# Side-chain swaps in a minibinder against FlgD

The target is the flagellin biosynthesis protein FlgD from Bacteroidota.

Target sequence: MKVLKSILVLGILMAGSFDYAQTSTYKCMLQLKNYNSEDGAYIIASLVDAQGKYVKTLSVMGDERRWYHNLKEWYKFKKASKENVDAITGASVAAGNRAVKVFKIDDQYLNNGYKIKFESAVEENPYYSEDVSVPLSDEGLTQKYDGKGYIRFVKIVKN

Starting minibinder: MKEKIIAILEAFAASPGEKDDDELLDLFADLLNRYAREGGSDDEVDELMETMFELLEEKRRRRQ

Computed backbone of the complex, before any changes:
């Protein structure tokens, strides 16, 4: 009886350990600069490796597919990978506005040299292939990152 | 408008679920953008954002 109860409790703990979520959620808040245009910014957040090679798309902020070719580096990846982004696609973000997005990232990528890359484009305006780059690490997620293009800042908190 | 944003922050702080949190965060961003357009001061808007970040971090700690 005692030994059987101990084995059952261990088995439950072992099963619980092996039946764990391999994905964590991250909350991303960003704000756009007050750039001079009425057009919203198309913004792509992507997981990239240490060399900048695309792993997967995390969020697509812009829902009109006819404009995706303006996000040149990302669009090459999207076509080559045949990635379906429908479930992670939302509206573009207007100048000065804030948006909050949720990223789902496999736990294996945290603290392993990966980054979250933000690229941005506004119609009739330049494309920024790396507006913001955020190290996906415990230290990198402690601070706010200023953008080089249309993004004012990005802040990411692991859920 | 500010009162509505504060109510969202309070609801977010009390919320136990991740799905409810996502909906509250979306509403927070929309209301904050509207408040800024309607003459909310930059300092007030920034303070409300920082409060949301503090609440996000607190919720992360509570899950441990």
């Amino acid at each position: 009886m005692k030994v059987l109860k101990s084995i059952l409790v261990l088995g439950i703990l072992m099963a619980g350990s092996f039946d764990y979520a391999q994905t964590s959620t991250y909350k991303c808040m960003l704000q756009l600069k007050n750039y001079n245009s009425e057009d919203g910014a198309y913004i792509i957040a992507s997981l990239v490796d240490a060399q900048g090679k695309y792993v997967k798309t995390l969020s697509v902020m812009g829902d009109e597919r006819r404009w995706y070719h303006n996000l040149k580096e990302w669009y090459k990846f999207k076509k080559a990978s045949k990635e379906n982004v429908d479930a992670i696609t939302g509206a573009s973000v207007a100048a000065g506005n804030r948006a909050v997005k949720v990223f789902k990232i496999d736990d294996q990528y945290l603290n392993n040299g990966y980054k979250i890359k933000f690229e941005s484009a506004v119609e009739e305006n330049p494309y920024y292939s790396e507006d913001v780059s955020v190290p996906l690490s415990d230290e990198g997620l402690t601070q706010k990152y200023d953008g080089k293009g249309y993004i004012r800042f990005v802040k990411i908190v692991k859920n | 408008m500010k009162e509505k944003i504060i109510a969202i922050l309070e609801a977010f702080a009390a919320s136990p679920g991740e799905k409810d949190d996502d909906e509250l965060l979306d509403l927070f961003a929309d209301l904050l953008n509207r408040y800024a357009r309607e003459g909310g001061s930059d300092d007030e808007v920034d303070e409300l954002m920082e409060t949301m970040f503090e609440l996000l971090e607190e919720k992360r700690r509570r899950r441990q």

All structures and binding effects below are a prediction model's estimates, and none has been measured.

## The strands bearing target Met29 and Arg98

By the model's reckoning, the F53L variant is a much stronger binder than the starting design. In binder helix 3, Phe53 rests against target Met29 and Lys155, and leucine keeps both while also reaching Phe153. Binder Leu25 and Leu56 now meet Met29, and binder Ala29 meets target Arg98. The smaller side chain probably lets both helices settle more closely onto the strands. This variant becomes the current lead.

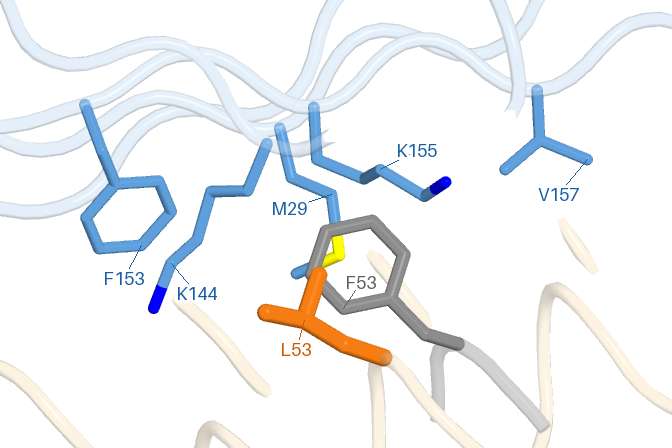
F53L beside target Met29, Phe153 and Lys155, with the old side chain in gray, the new one in orange and target residues in blue. Here and below, any dashes link polar atoms that lie close in one sampled model; the description keeps to bonds found in a majority of the models.

With E18D and A29V in helix 2, predicted binding improves greatly. Valine extends the binder's coverage from target Arg98 to Ala99 and Val100, whereas Asp18 gives up the glutamate's hydrogen bonds to target Thr25 and Asn159. Binder Phe28 and Met52 leave target Met29. The added nonpolar contact may help, but the two effects cannot be separated. Both swaps carry forward.

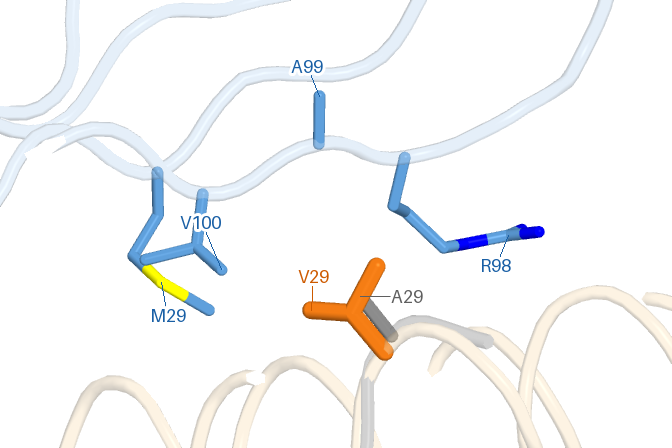
A29V beside target Met29, Arg98, Ala99 and Val100.

## The region of target Lys27, Lys155 and Asn159

Here D22I, L32E and R60F sharply lower predicted binding. In the current lead, these binder positions form a salt bridge with target Lys27 and lie against Arg98 and Val157, respectively. The model cannot place the variant reliably, so its new contacts are unknown. Removing Lys27's charged partner and putting a charge at a packing position are both possible costs.

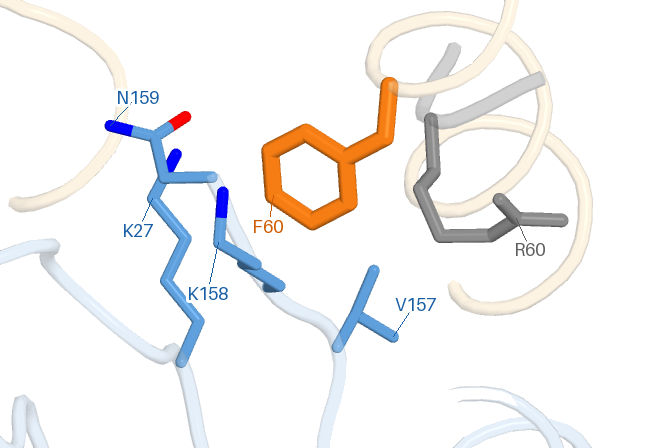
R60F near target Val157, Lys158 and Asn159.

The model rates the variant carrying D18S and R63F a weaker binder than the current lead. Binder Asp18 has no stable contact, and serine only grazes target Lys27. Binder Arg63 hydrogen-bonds to the backbone of target Lys158 and lies along Asn159, while phenylalanine does neither. A ring with no hydrogen-bond donor may be a poor match for this polar end of the target.

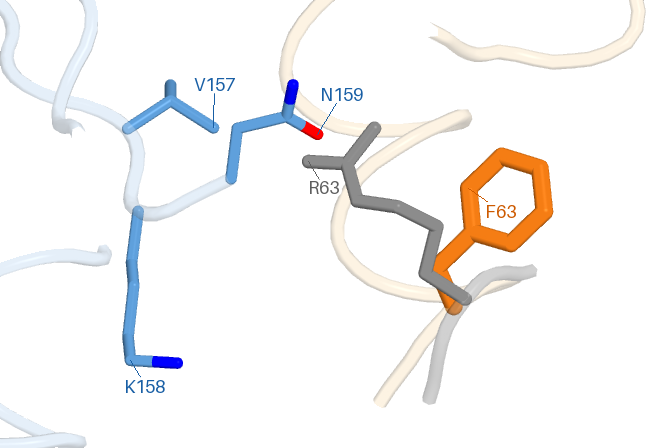
R63F near target Val157, Lys158 and Asn159.

With D22N and G40A in place, the binder is expected to hold the target about equally well. Asn22 replaces the salt bridge to target Lys27 with a hydrogen bond, and binder loop position 40 stays clear of the target. A neutral acceptor therefore seems adequate at position 22. The current lead is unchanged.

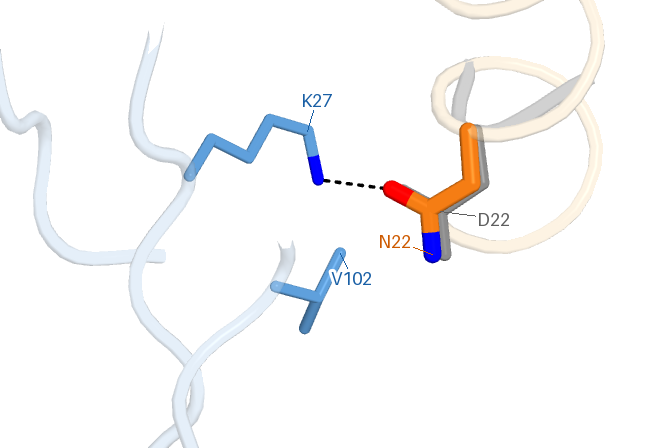
D22N beside target Lys27 and Val102.

Together, N33E, L53D, E57W and R63D cause a steep fall in computed binding, and no dependable pose emerges. In the current lead, Asn33 hydrogen-bonds to target Arg98, Leu53 covers the Met29 and Phe153 patch, Glu57 pairs with Lys155, and Arg63 holds the Lys158 backbone. Burying aspartate against a nonpolar patch is likely to be costly, although any of these swaps could contribute.

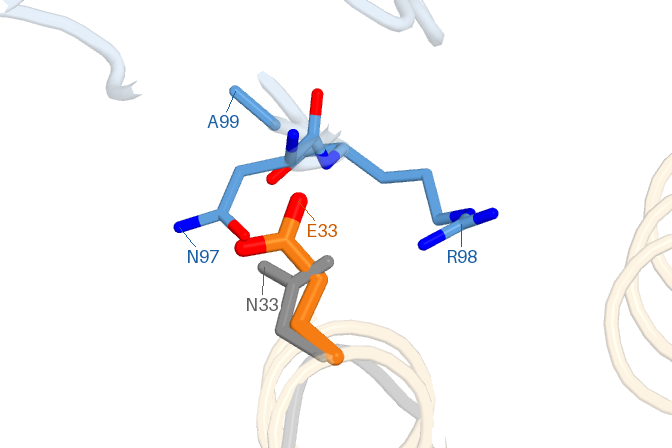
N33E near target Asn97, Arg98 and Ala99, with the variant superimposed on the earlier design's pose.

According to the model, the variant with D22E and L53F binds far more weakly than the current lead. The longer Glu22 leaves target Lys27 for Val102, and the restored Phe53 trades target Phe153 for Val157. Binder Asn33 loses a hydrogen bond to Arg98, Glu57 its salt bridge to Lys155, and Arg60 its contact with Val157. This agrees with the earlier preference for leucine, though Glu22 may share responsibility.

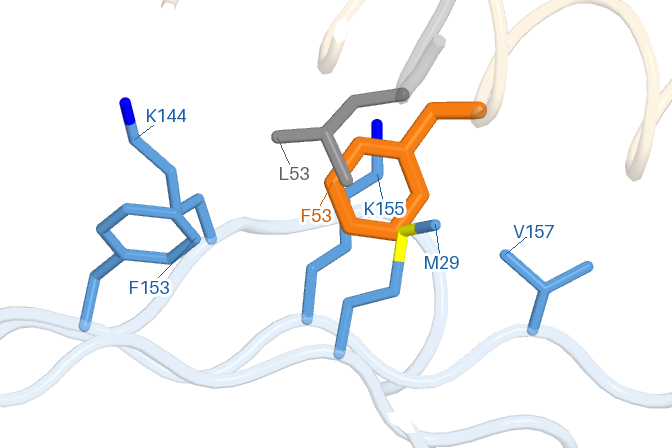
L53F beside target Met29, Phe153, Lys155 and Val157.

With D22F, A36Q and R60F, the binder is predicted to bind much worse. Phe22 lies against target Lys27 but cannot balance its charge. Gln36 hydrogen-bonds to target Arg98, which alanine only brushed, and Phe60 takes over the arginine's contact with Val157. Binder Leu56 shifts from Lys27 to Val157, and Leu53 comes off Met29. The new hydrogen bond apparently cannot offset the lost charge pair and altered packing.

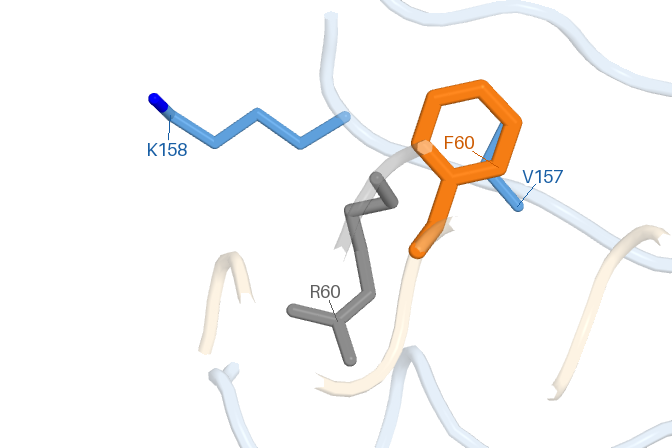
R60F beside target Val157 and Lys158.

Here E57L alone greatly reduces modelled binding. Binder Glu57 forms a salt bridge with target Lys155, while leucine rests on Val157 instead. Across the interface, binder Val29 loses target Ala99, and Asn33 loses a hydrogen bond to Arg98. The charge pair probably helps seat the whole binder in a way that extra nonpolar contact cannot.

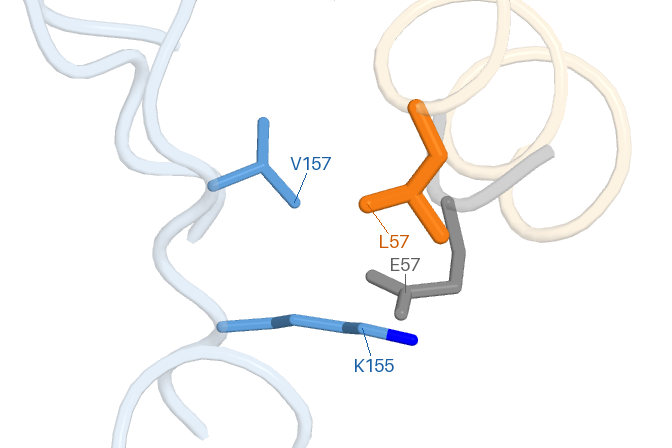
E57L beside target Lys155 and Val157.

By the model's estimate, the variant combining D22N, D26Q and L56M is a stronger binder than the current lead. Asn22 again hydrogen-bonds to target Lys27, and Gln26 settles on Val100, which aspartate scarcely reached. Met56 keeps target Met29 and exchanges Lys27 for Val157. Binder Asp18 now pairs with Lys27 and touches Asn159, while Val29 replaces Leu25 against Met29. Since D22N made little difference in its earlier pairing, better nonpolar coverage from the other swaps is a plausible explanation. All three carry forward.

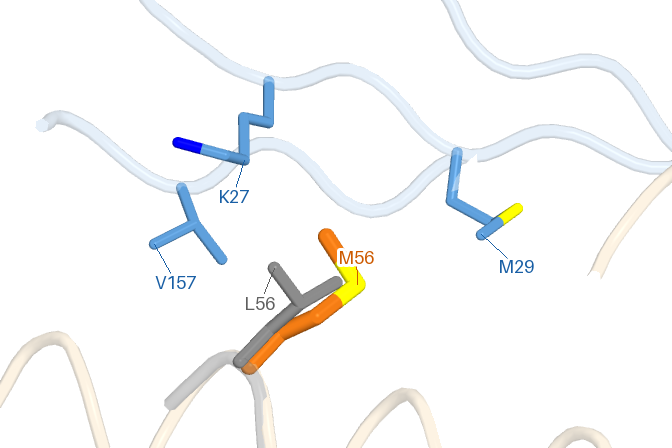
L56M beside target Lys27, Met29 and Val157.

## The surface from target Arg98 to Val157

With M49I, E54R and E57S in place, expected binding drops markedly. Ile49 retains target Arg98 and Phe153 but, unlike methionine, misses Met29. Ser57 offers target Lys155 a hydrogen bond in place of a salt bridge, and position 54 has no lasting contact in either form. Binder Gln26 leaves Val100, and Arg63 releases the Lys158 backbone and approaches the like-charged Lys27. Shorter reach at 49 and lost charge at 57 may both matter.

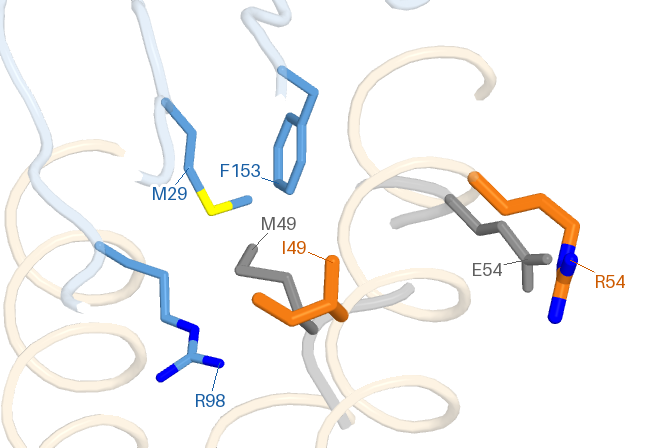
M49I and E54R, shown with target Met29, Arg98 and Phe153.

Here L32F, A36F, E50D and R60E weaken predicted binding substantially, and the binder shifts on the target. Phe32 loses the leucine's contact with target Arg98, Phe36 moves from that residue's edge to Gly96, Asp50 switches its salt bridge from Lys144 to Lys155, and Glu60 abandons Val157. Binder Asp42 finds target Gln31 and Arg98, but Asp18 and Gln26 lose their partners. The added rings may be too bulky for the original arrangement.

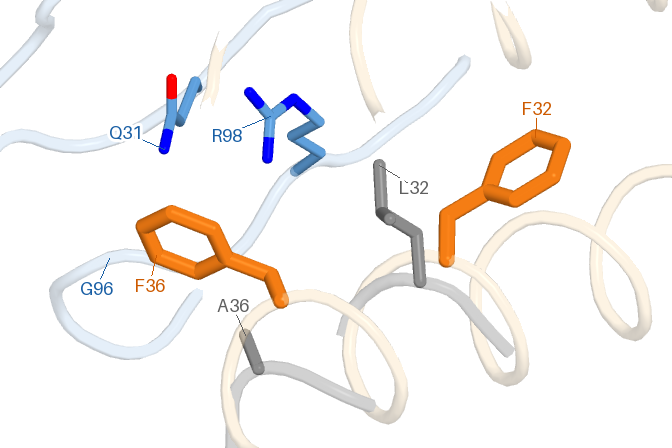
A36F and L32F near target Gln31, Gly96 and Arg98.

In the model, the variant with V29T, L32M, E57D and R63H is a weaker binder than the current lead. Thr29 keeps target Arg98, Ala99 and Val100 but loses Met29, which binder Phe28 picks up. Met32 only skims Arg98, and His63 drops the arginine's contacts with Lys158 and Asn159. Asp57 preserves the salt bridge to Lys155, while binder Asp18 loses its own to Lys27. Several modest losses may be adding up.

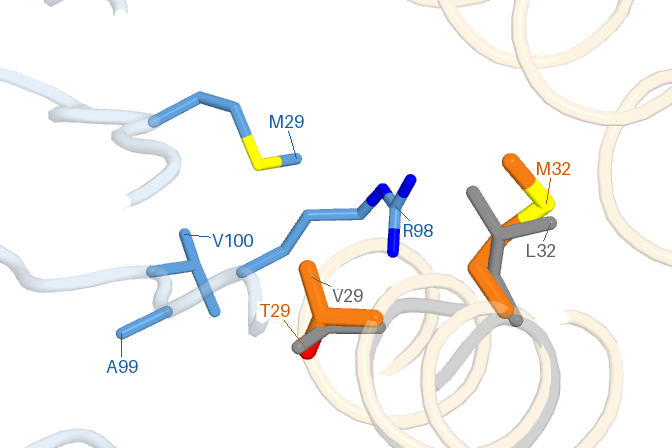
V29T and L32M beside target Met29, Arg98, Ala99 and Val100.

With D21E, L32M, V45L and R60A, the binder is predicted to bind better. Asp21 hardly reaches target Lys27, but the longer glutamate lies along it and forms a salt bridge. Met32 maintains the contact with target Arg98, Leu45 stays at its fringe as valine did, and Ala60 still meets Val157. Binder Phe28 gains Met29, while Arg63 loses its hydrogen bond to Lys158. The new charge pair is a likely contributor, though it is not tested alone. This variant becomes the current lead.

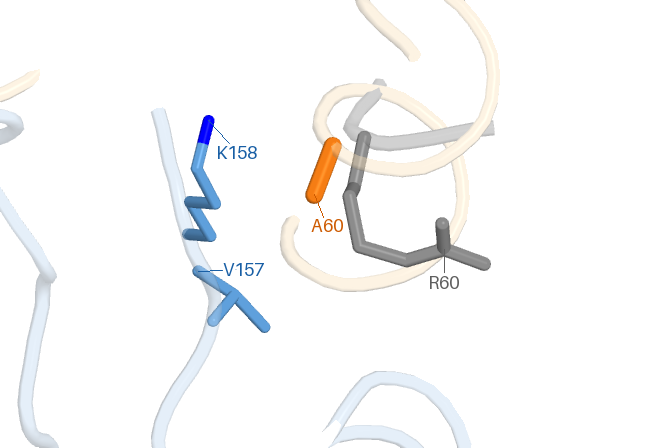
R60A beside target Val157 and Lys158.

Here V29A leaves computed binding roughly steady and is not retained. Alanine keeps only target Arg98, giving up Met29, Ala99 and Val100, and binder Gln26 also leaves Val100. These losses do not explain the unchanged result. Valine seems dispensable in this background, which cautions against crediting it alone for the earlier gain.

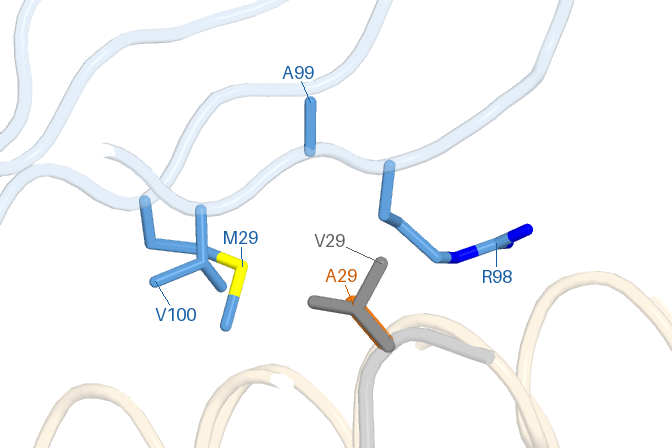
V29A beside target Met29, Arg98, Ala99 and Val100.

The model judges the variant with D18E, L45M and Q64N about as good a binder as the current lead, which stays in place. Glu18 exchanges the salt bridge to target Lys27 for a hydrogen bond to Thr25 and keeps Asn159. Met45 remains marginal to Arg98. Asn64 keeps the hydrogen bond to the Lys158 backbone and also engages its side chain, while binder Asn33 loses one to Arg98. These polar exchanges may roughly cancel.

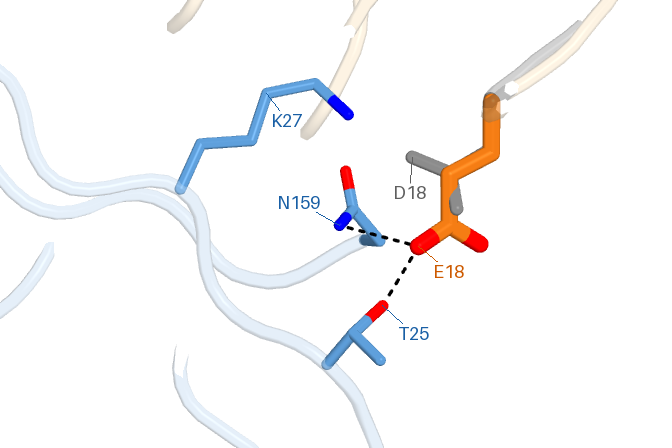
D18E beside target Thr25, Lys27 and Asn159.

With N22Q, M32D, M49Y and L53Y, predicted binding is far poorer. Gln22 leaves target Lys27 for Val102, as glutamate did. Asp32 replaces packing on target Arg98 with a salt bridge, and binder Asp46 forms one there too. Tyr49 keeps the methionine's partners, but Tyr53 leaves Met29 and Phe153, hydrogen-bonding to Lys155 and touching Val157. Binder Glu21, Val29 and Asn33 also lose contacts. The added polar bonds apparently do not compensate for the disturbed nonpolar center.

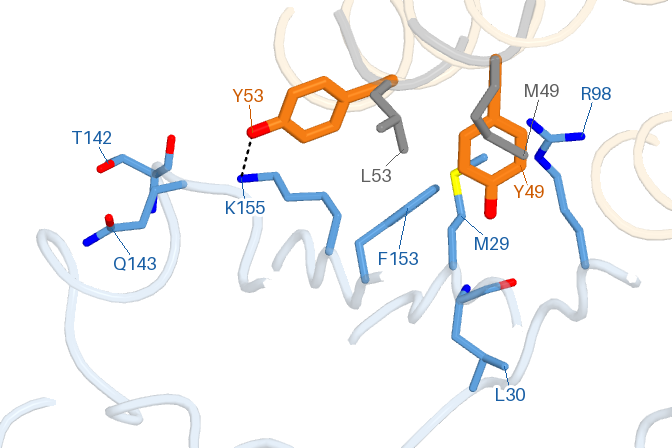
L53Y and M49Y near target Met29, Arg98, Phe153 and Lys155.

## The interface as a whole

The best design overall carries E18D, D21E, D22N, D26Q, A29V, L32M, V45L, F53L, L56M and R60A. It has a confidently modelled interface and is predicted to bind far better than the starting design.

Final minibinder: MKEKIIAILEAFAASPGDKDENELLQLFVDLMNRYAREGGSDDELDELMETMLELMEEKARRRQ

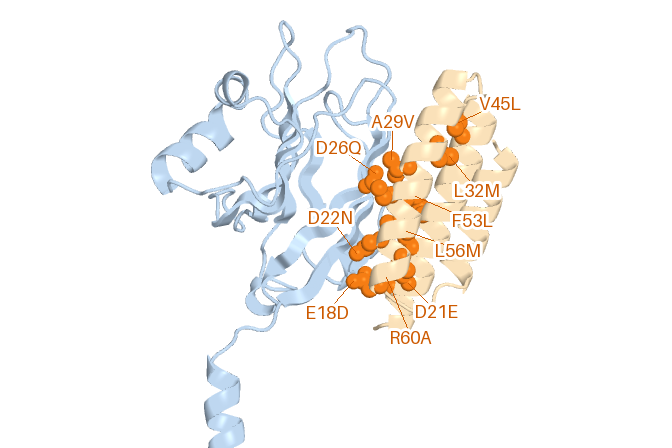
The final complex, with the target in pale blue, the binder in pale orange and side chains that differ from the start as orange spheres.

The predictions favor aliphatic side chains over target Met29, Phe153 and Val157, supplied by binder Met49, Leu53 and Met56. Leucine at 53 has the most direct support, as every variant with an aromatic or acidic residue there fares much worse. On helix 2, Leu25 and Gln26 cover target Val100, Phe28 meets Met29, and leucine or methionine at 32 lies against Arg98 beside the hydrogen-bonding Asn33. Position 29 accepts valine or alanine, and alanine suffices at 60.

Around this center, the predictions favor acidic partners for the target's lysines, most clearly binder Glu57 for Lys155. Asp18 and Glu21 pair with target Lys27, Glu50 with Lys144, and Asp46 with Arg152. Position 22 appears to need a short polar residue, aspartate or asparagine, and Arg63 is retained beside target Asn159. The swaps to avoid are those that remove the charge at 57 or, on the less certain evidence of combined changes, place longer or nonpolar side chains at 22, acids at 32, or phenylalanine at 32, 36, 60 or 63.